Side-chain swaps in a nanobody designed against a DUF3006 domain-containing protein

Target, a DUF3006 domain-containing protein from Lachnospiraceae: MNIAEGTMAVIDRIEDGIVTVELEDETIVHWKKEEMPEGIKEGYVLCYQKGQWVIDMAAYEKRKREIEEMLFDFFD

Starting nanobody, numbered sequentially along the chain: QVQLVESGGGLVQAGGSLRLSCAASGSISNIISMGWYRQAPGKERELVAAILSNGRIEYADSVKGRFTISRDNAKNTVYLQMNSLKPEDTAVYYCNFGQLDLRRLNPSLEYYWGKGTPVTVSS

Here is the predicted structure of the unmutated complex.
Amino acid sequence: MNIAEGTMAVIDRIEDGIVTVELEDETIVHWKKEEMPEGIKEGYVLCYQKGQWVIDMAAYEKRKREIEEMLFDFFD
Amino acid sequence: QVQLVESGGGLVQAGGSLRLSCAASGSISNIISMGWYRQAPGKERELVAAILSNGRIEYADSVKGRFTISRDNAKNTVYLQMNSLKPEDTAVYYCNFGQLDLRRLNPSLEYYWGKGTPVTVSS
């Protein structure tokens, strides 16, 4: 599968040396853990850059904050 | 799997105090809410107190000024200090954690419940 530069994904699962990710178009794909950056965790955001997945912590924190704020507004 | 363990319930005379504790066992992240509910026999479960991850606190009107919720985030533990207890406070008290699941683009909330700790307030 060809992954475009700058493609974002979220990590669904890390199990038995396989990393399952959901791409921004909702496609579910699997990668070998060896092809992933160090320090990945389920729920992290990845960005595809120069042939490699890179953890995007700023995107992760921004996404988490935005979702939390929407949920807190709902509880009001 | 995350399990919630309540403690601190029991029998107390009206006007007395109890302190409930609830700790999560297992690994849990992205907790968005921690709270306490109670259920008396024949009644529906009702919210007693909740604390949100942004620090906002909610109390049922019936307990305001008497109960205080607090948390220790390092221990994933929530507490309920119950003062000036009344017979009407008699119930099984359940703790509840809400967890935000960010593993999909369409995120979800997971709720965990404790087994409950009985509180009896005698007159």

All structures and binding effects described here were computed predictions, and none was measured experimentally.

1. G98L, in CDR3, was predicted to bind better than the starting nanobody. Glycine had made no consistent contact, whereas leucine just reached target F75. The added nonpolar surface may have helped, although so light a touch explained little. This variant became the working design.

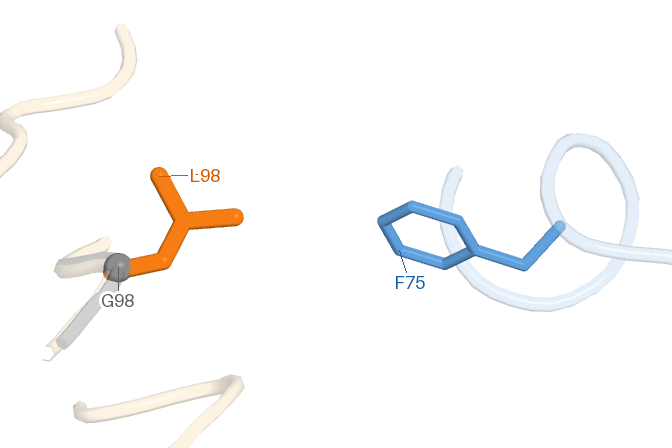
G98L beside target F75, with the old side chain in gray, the new one in orange and target residues in blue. These views use one predicted model apiece and draw its polar contacts as dashes; a bond that most other predictions lack is treated as absent in the text.

2. L102D, in CDR3, ranked far lower than the working design. Leucine had rested against Y60, R63 and K64 of the target helix, with a backbone hydrogen bond to R63. With aspartate, the binder could not be placed reliably. Despite their positive charges, the target's arginine and lysine probably served here as nonpolar surfaces, through their long carbon chains.

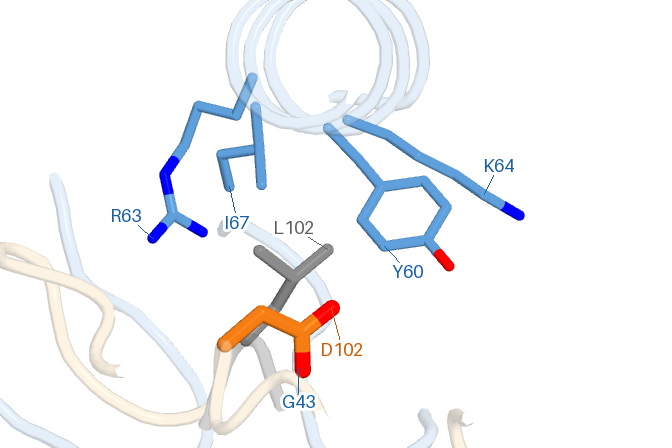
L102D with target Y60, R63, K64 and I67.

3. R104V with N106W, both in CDR3, came out far behind in the prediction. Binder R104 had lain against target D12 and E22, forming a salt bridge with E22, while binder N106 only grazed target R63. No dependable binding geometry emerged. Either lost charge pairing or the bulk of tryptophan could have been responsible.

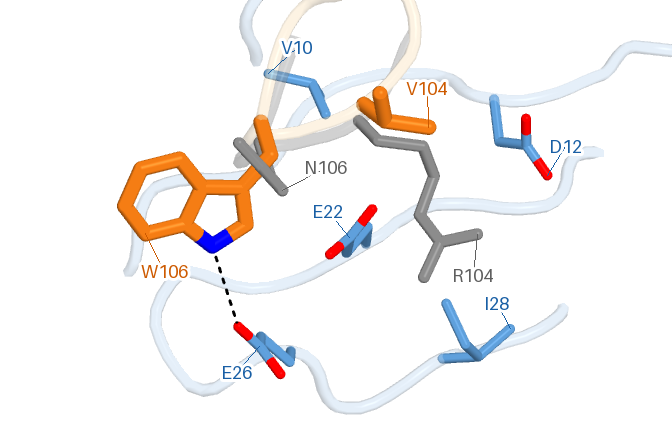
R104V and N106W with target V10, D12, E22, E26 and I28.

4. S53P in CDR2, paired with L109N in CDR3, was predicted to bind much worse. The serine had lightly touched target E68 and F72, and the leucine had leaned on target L71. The variant's placement was uncertain. Proline restricts the backbone and asparagine is a poor partner for leucine, so both swaps were plausible causes.

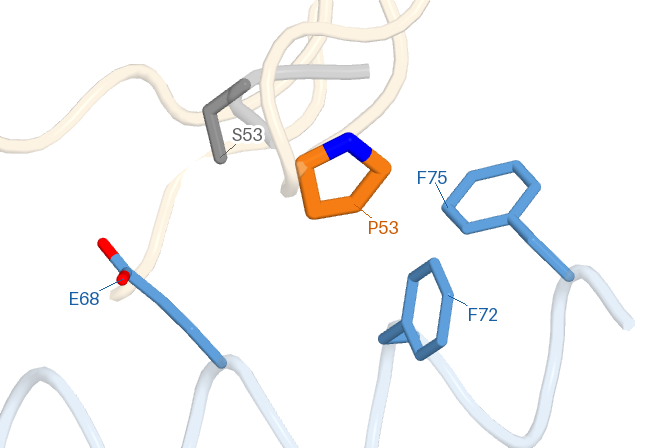
S53P with target E68, F72 and F75.

5. I31V in CDR1 and E58K in CDR2 together ranked higher. Neither original residue had held a stable contact in the working design, nor did the new valine. The lysine, however, formed a salt bridge with target D76, hydrogen-bonded to the backbone of target F72 and lay against F72 and F75. Binder I32 gained target I67, and binder L47 and A50 gained F75, while binder N30 lost its hydrogen bonds to target Y60 and K64. Charge reversal near D76 was the likelier explanation, though it was not tested alone. Both swaps entered the working design.

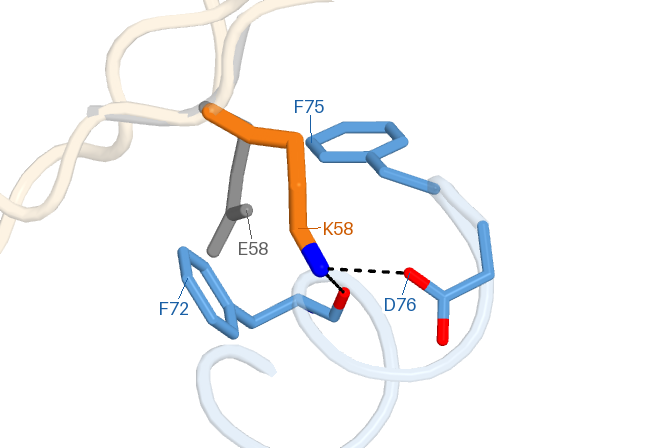
E58K with target F72, F75 and D76, the old binder laid onto the new pose.

6. With I32L in CDR1 and L105I in CDR3, the design ranked lower. Binder position 32 kept target E68 and L71 but lost I67. Position 105 kept its contacts with target V10, E22, E24 and R63 and added L23. Binder S53 and N54 lost their hydrogen bonds to target E68, suggesting that the altered branching had disturbed the fit along the helix.

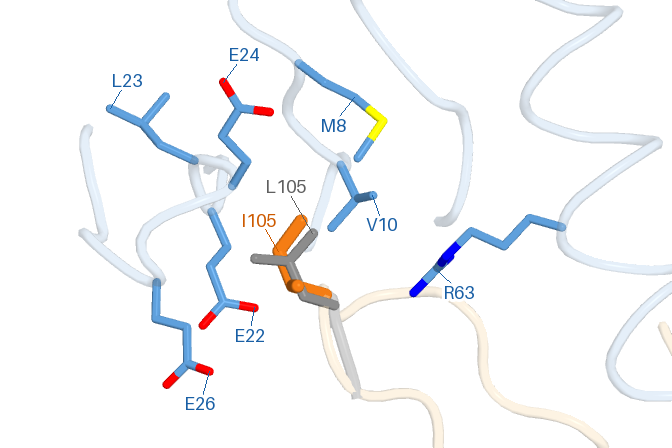
L105I with target V10, E22, L23, E24 and R63.

7. S108P, in CDR3, was predicted to bind far worse. The serine had no regular partner on the target, yet the proline variant yielded no trustworthy complex. Lost side-chain contacts could not account for this. Proline may have distorted the loop carrying the neighbouring contact residues.

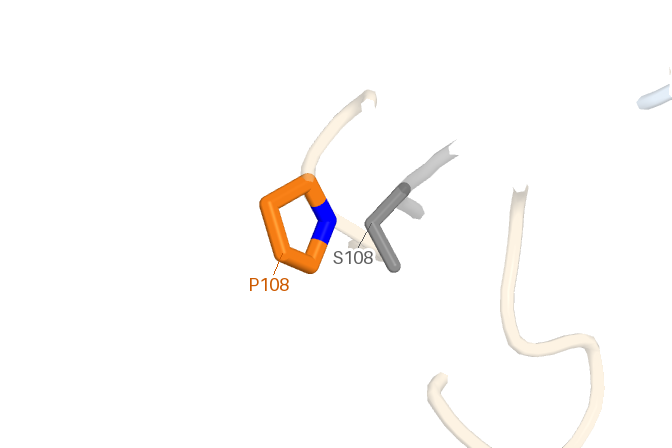
S108P, with no target residue near enough to be drawn.

8. S33T in CDR1, combined with R104L in CDR3, came out far behind in the prediction. Threonine gave up the serine's faint contact with target F75. Leucine kept the backbone hydrogen bond to target R63 but lay against D12 instead of E22. An uncharged side chain beside these target acids probably fitted poorly, though S33T may have contributed.

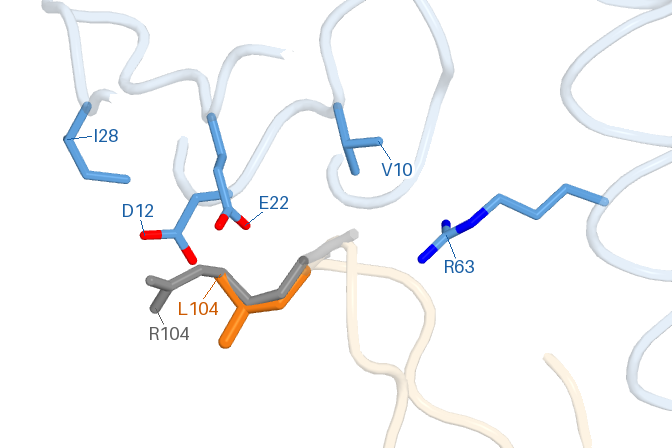
R104L with target V10, D12, E22, I28 and R63.

9. The CDR3 pair L100A and R104K was predicted to bind worse. Binder L100 had covered target K64 and I67, whereas alanine only brushed I67. Lysine preserved the arginine's contacts with target E22 and R63 and formed a salt bridge with D12. The retained charge may explain why the loss was milder than in the earlier variants at 104, and the smaller alanine may explain why a loss remained.

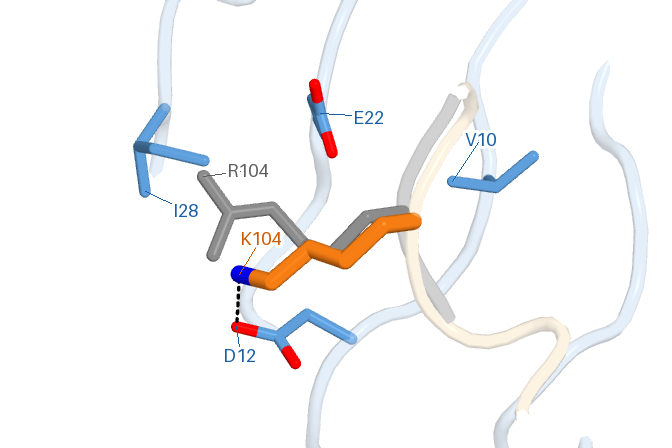
R104K with target V10, D12, E22 and I28.

10. R104Y alone ranked far lower. Tyrosine retained the backbone hydrogen bond to target R63 but lost E22, and neighbouring binder R103 lost its salt bridge with target E42. This single swap showed that position 104 mattered in itself, probably because a flexible, positive side chain suited the acidic target strands.

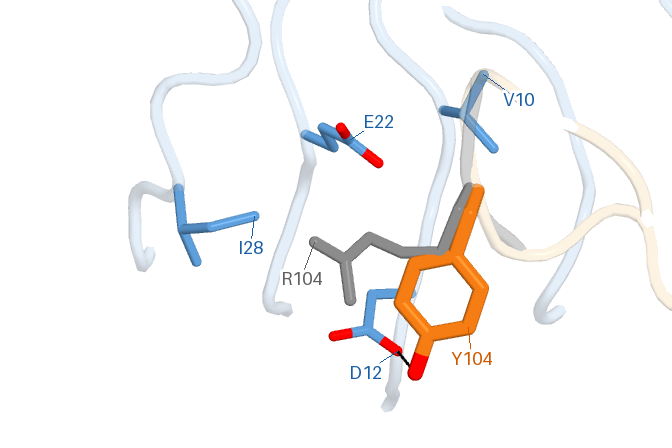
R104Y with target V10, D12, E22 and I28.

11. For N54F in CDR2 with R104F in CDR3, the prediction was much worse binding. Binder F54 kept the asparagine's contacts with target E68 and extended to K64 and R65. Binder F104 moved from target E22 to D12. Broader contact along the helix did not rescue the variant, consistent with a cost for removing the charge at 104.

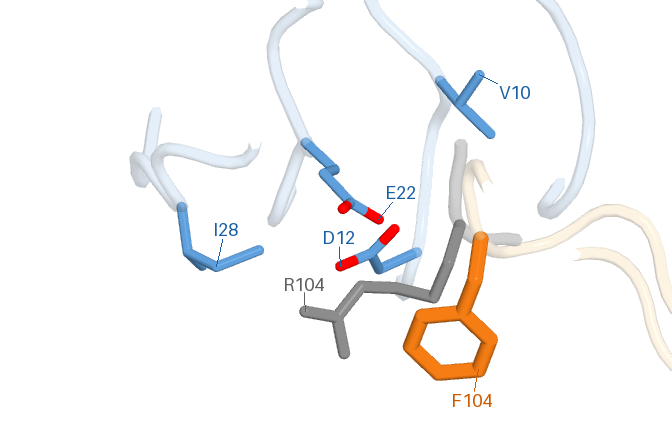
R104F with target V10, D12, E22 and I28.

12. L98W, in CDR3, ranked about level with the working design. The leucine by then rested on target L71. Tryptophan kept that contact and added target F74, but binder I32 lost L71. The larger ring seemed to redistribute nonpolar contact without a net benefit, and leucine was retained.

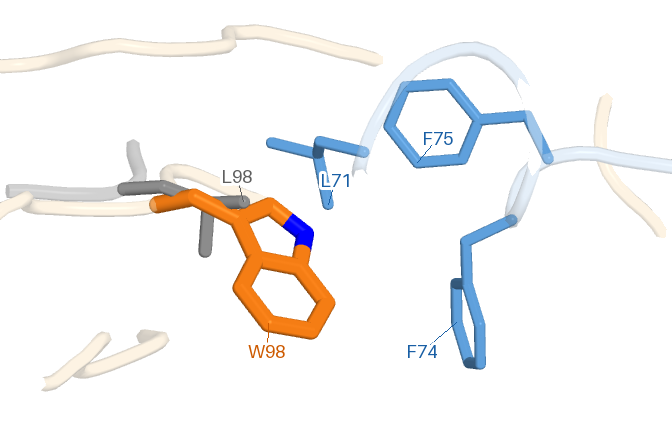
L98W with target L71, F74 and F75.

13. S33Q in CDR1 and S53A in CDR2 came out behind in the prediction. Glutamine, like serine, only skimmed target F75. Alanine could not make the hydrogen bond from binder S53 to target E68, and the backbone bond from binder N54 to E68 also disappeared. Weaker anchoring of CDR2 was a reasonable explanation, although the swaps were not separated.

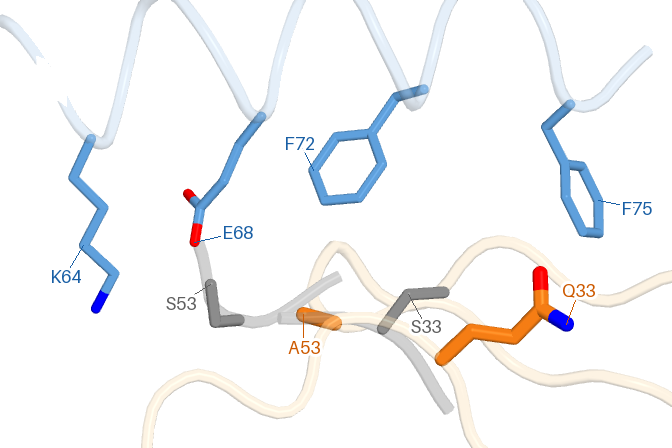
S53A and S33Q with target K64, E68, F72 and F75.

14. S53W, in CDR2, was predicted to bind far worse. Tryptophan exchanged the hydrogen bond to target E68 for contact with E68, L71 and F72. Meanwhile, binder I32 lost target I67 and E68, and binder L47 lost target F75. The ring probably crowded its neighbours away from the helix.

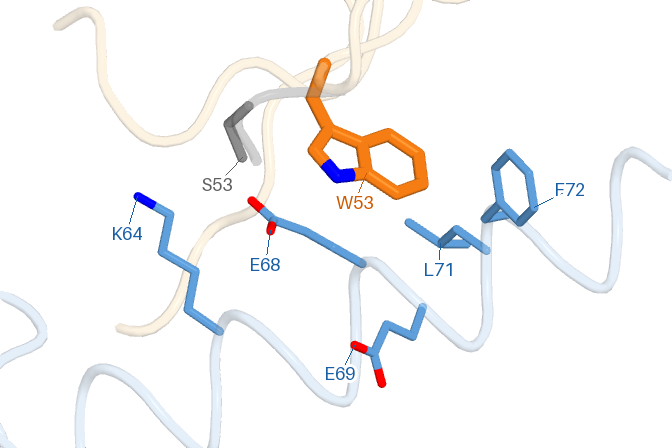
S53W with target K64, E68, L71 and F72.

15. L105V with Y111E, both in CDR3, came out ahead in the prediction. Valine kept the backbone hydrogen bonds to target E22 and R63 and still lay against E22, but lost V10 and E24. Neither residue at binder position 111 engaged the target consistently. Binder N106 gained a hydrogen bond to target E26, and binder L109 regained target L71. The loop may have settled more favorably, but the contacts did not reveal which swap helped. Both were carried into the working design.

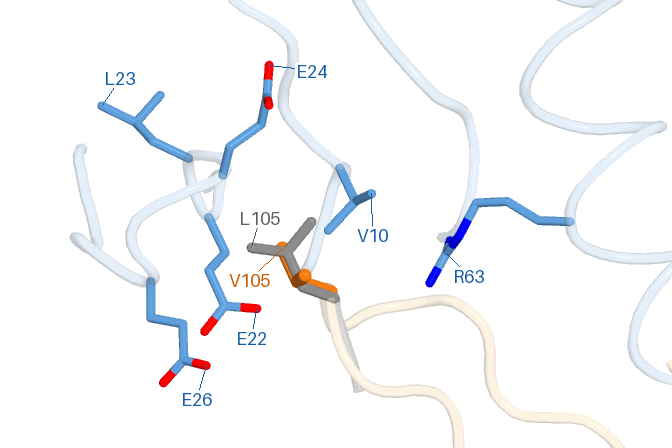
L105V with target V10, E22, E24, E26 and R63.

16. R103E, in CDR3, ranked lower. Arginine had lain against target D12 and E42, with a salt bridge to E42. Glutamate stayed beside both acids, so the loss probably reflected attraction replaced by repulsion.

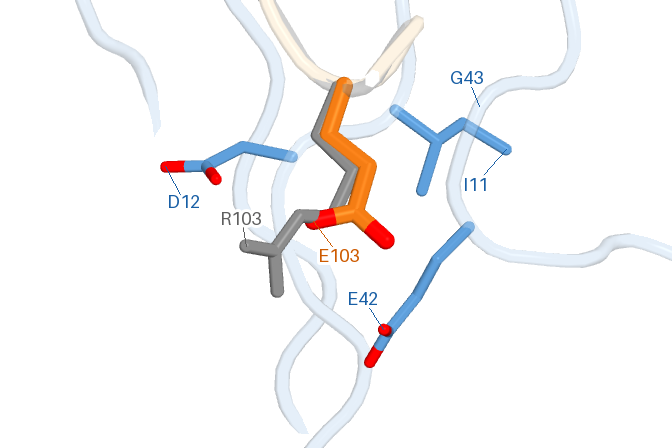
R103E with target I11, D12, E42 and G43.

17. S53T in CDR2 with R103N in CDR3 was predicted to bind much worse. Threonine preserved the hydrogen bond to target E68, although binder N54 lost its backbone bond there. Asparagine hydrogen-bonded to the backbone of target D12 and G43 but could not replace the salt bridge to E42. The drop exceeded that of the full charge reversal, hinting that threonine's extra methyl group also carried a cost.

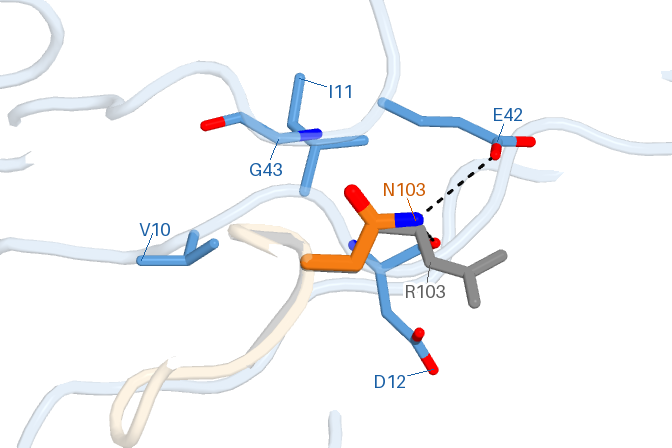
R103N with target D12, E42 and G43.

18. S53G in CDR2 and L100I in CDR3 together ranked far lower. Glycine lost the hydrogen bond to target E68, leaving only a glancing contact. Isoleucine kept target I67 but no longer reached K64, and binder L109 lost target L71. Either swap could have loosened the hold on the helix.

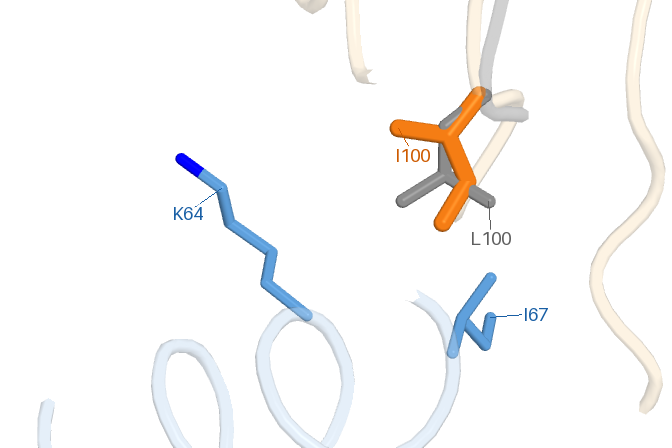
L100I with target K64 and I67.

The best design overall was variant 15, carrying I31V, E58K, G98L, L105V and Y111E. It was predicted to bind far better than the starting nanobody, and its interface was modelled with confidence.

Final nanobody: QVQLVESGGGLVQAGGSLRLSCAASGSISNVISMGWYRQAPGKERELVAAILSNGRIKYADSVKGRFTISRDNAKNTVYLQMNSLKPEDTAVYYCNFLQLDLRRVNPSLEEYWGKGTPVTVSS

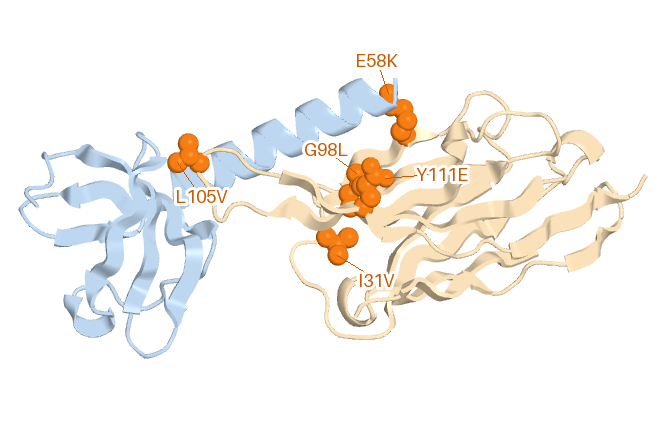
The final complex, with the target in pale blue, the binder in pale orange and side chains that differ from the start as orange spheres.

The predictions favored nonpolar coverage of the target's helical surface. Binder L102 and L100 covered the stretch from target Y60 to I67, while binder I32, L98 and L109 gathered around target L71. Binder L52, R56 and K58 met target F72, and binder L47, A50, L52 and K58 met F75. Lysine at 58 came with a gain, although its salt bridge to target D76 was absent from the final model. At binder position 53, serine, small and able to hydrogen-bond to target E68, ranked above every variant that replaced it.

At the target's acidic patch of D12, E22 and E42, the predictions favored arginine at binder positions 103 and 104. Backbone hydrogen bonds from binder 102, 104 and 105 to target R63, and from 105 to target E22, also held CDR3, with valine sufficient at 105. They disfavored acids at binder 102 and 103, loss of the positive charge at 104, tryptophan at 53 and proline at 108. Additional contacts alone did not ensure better predicted binding.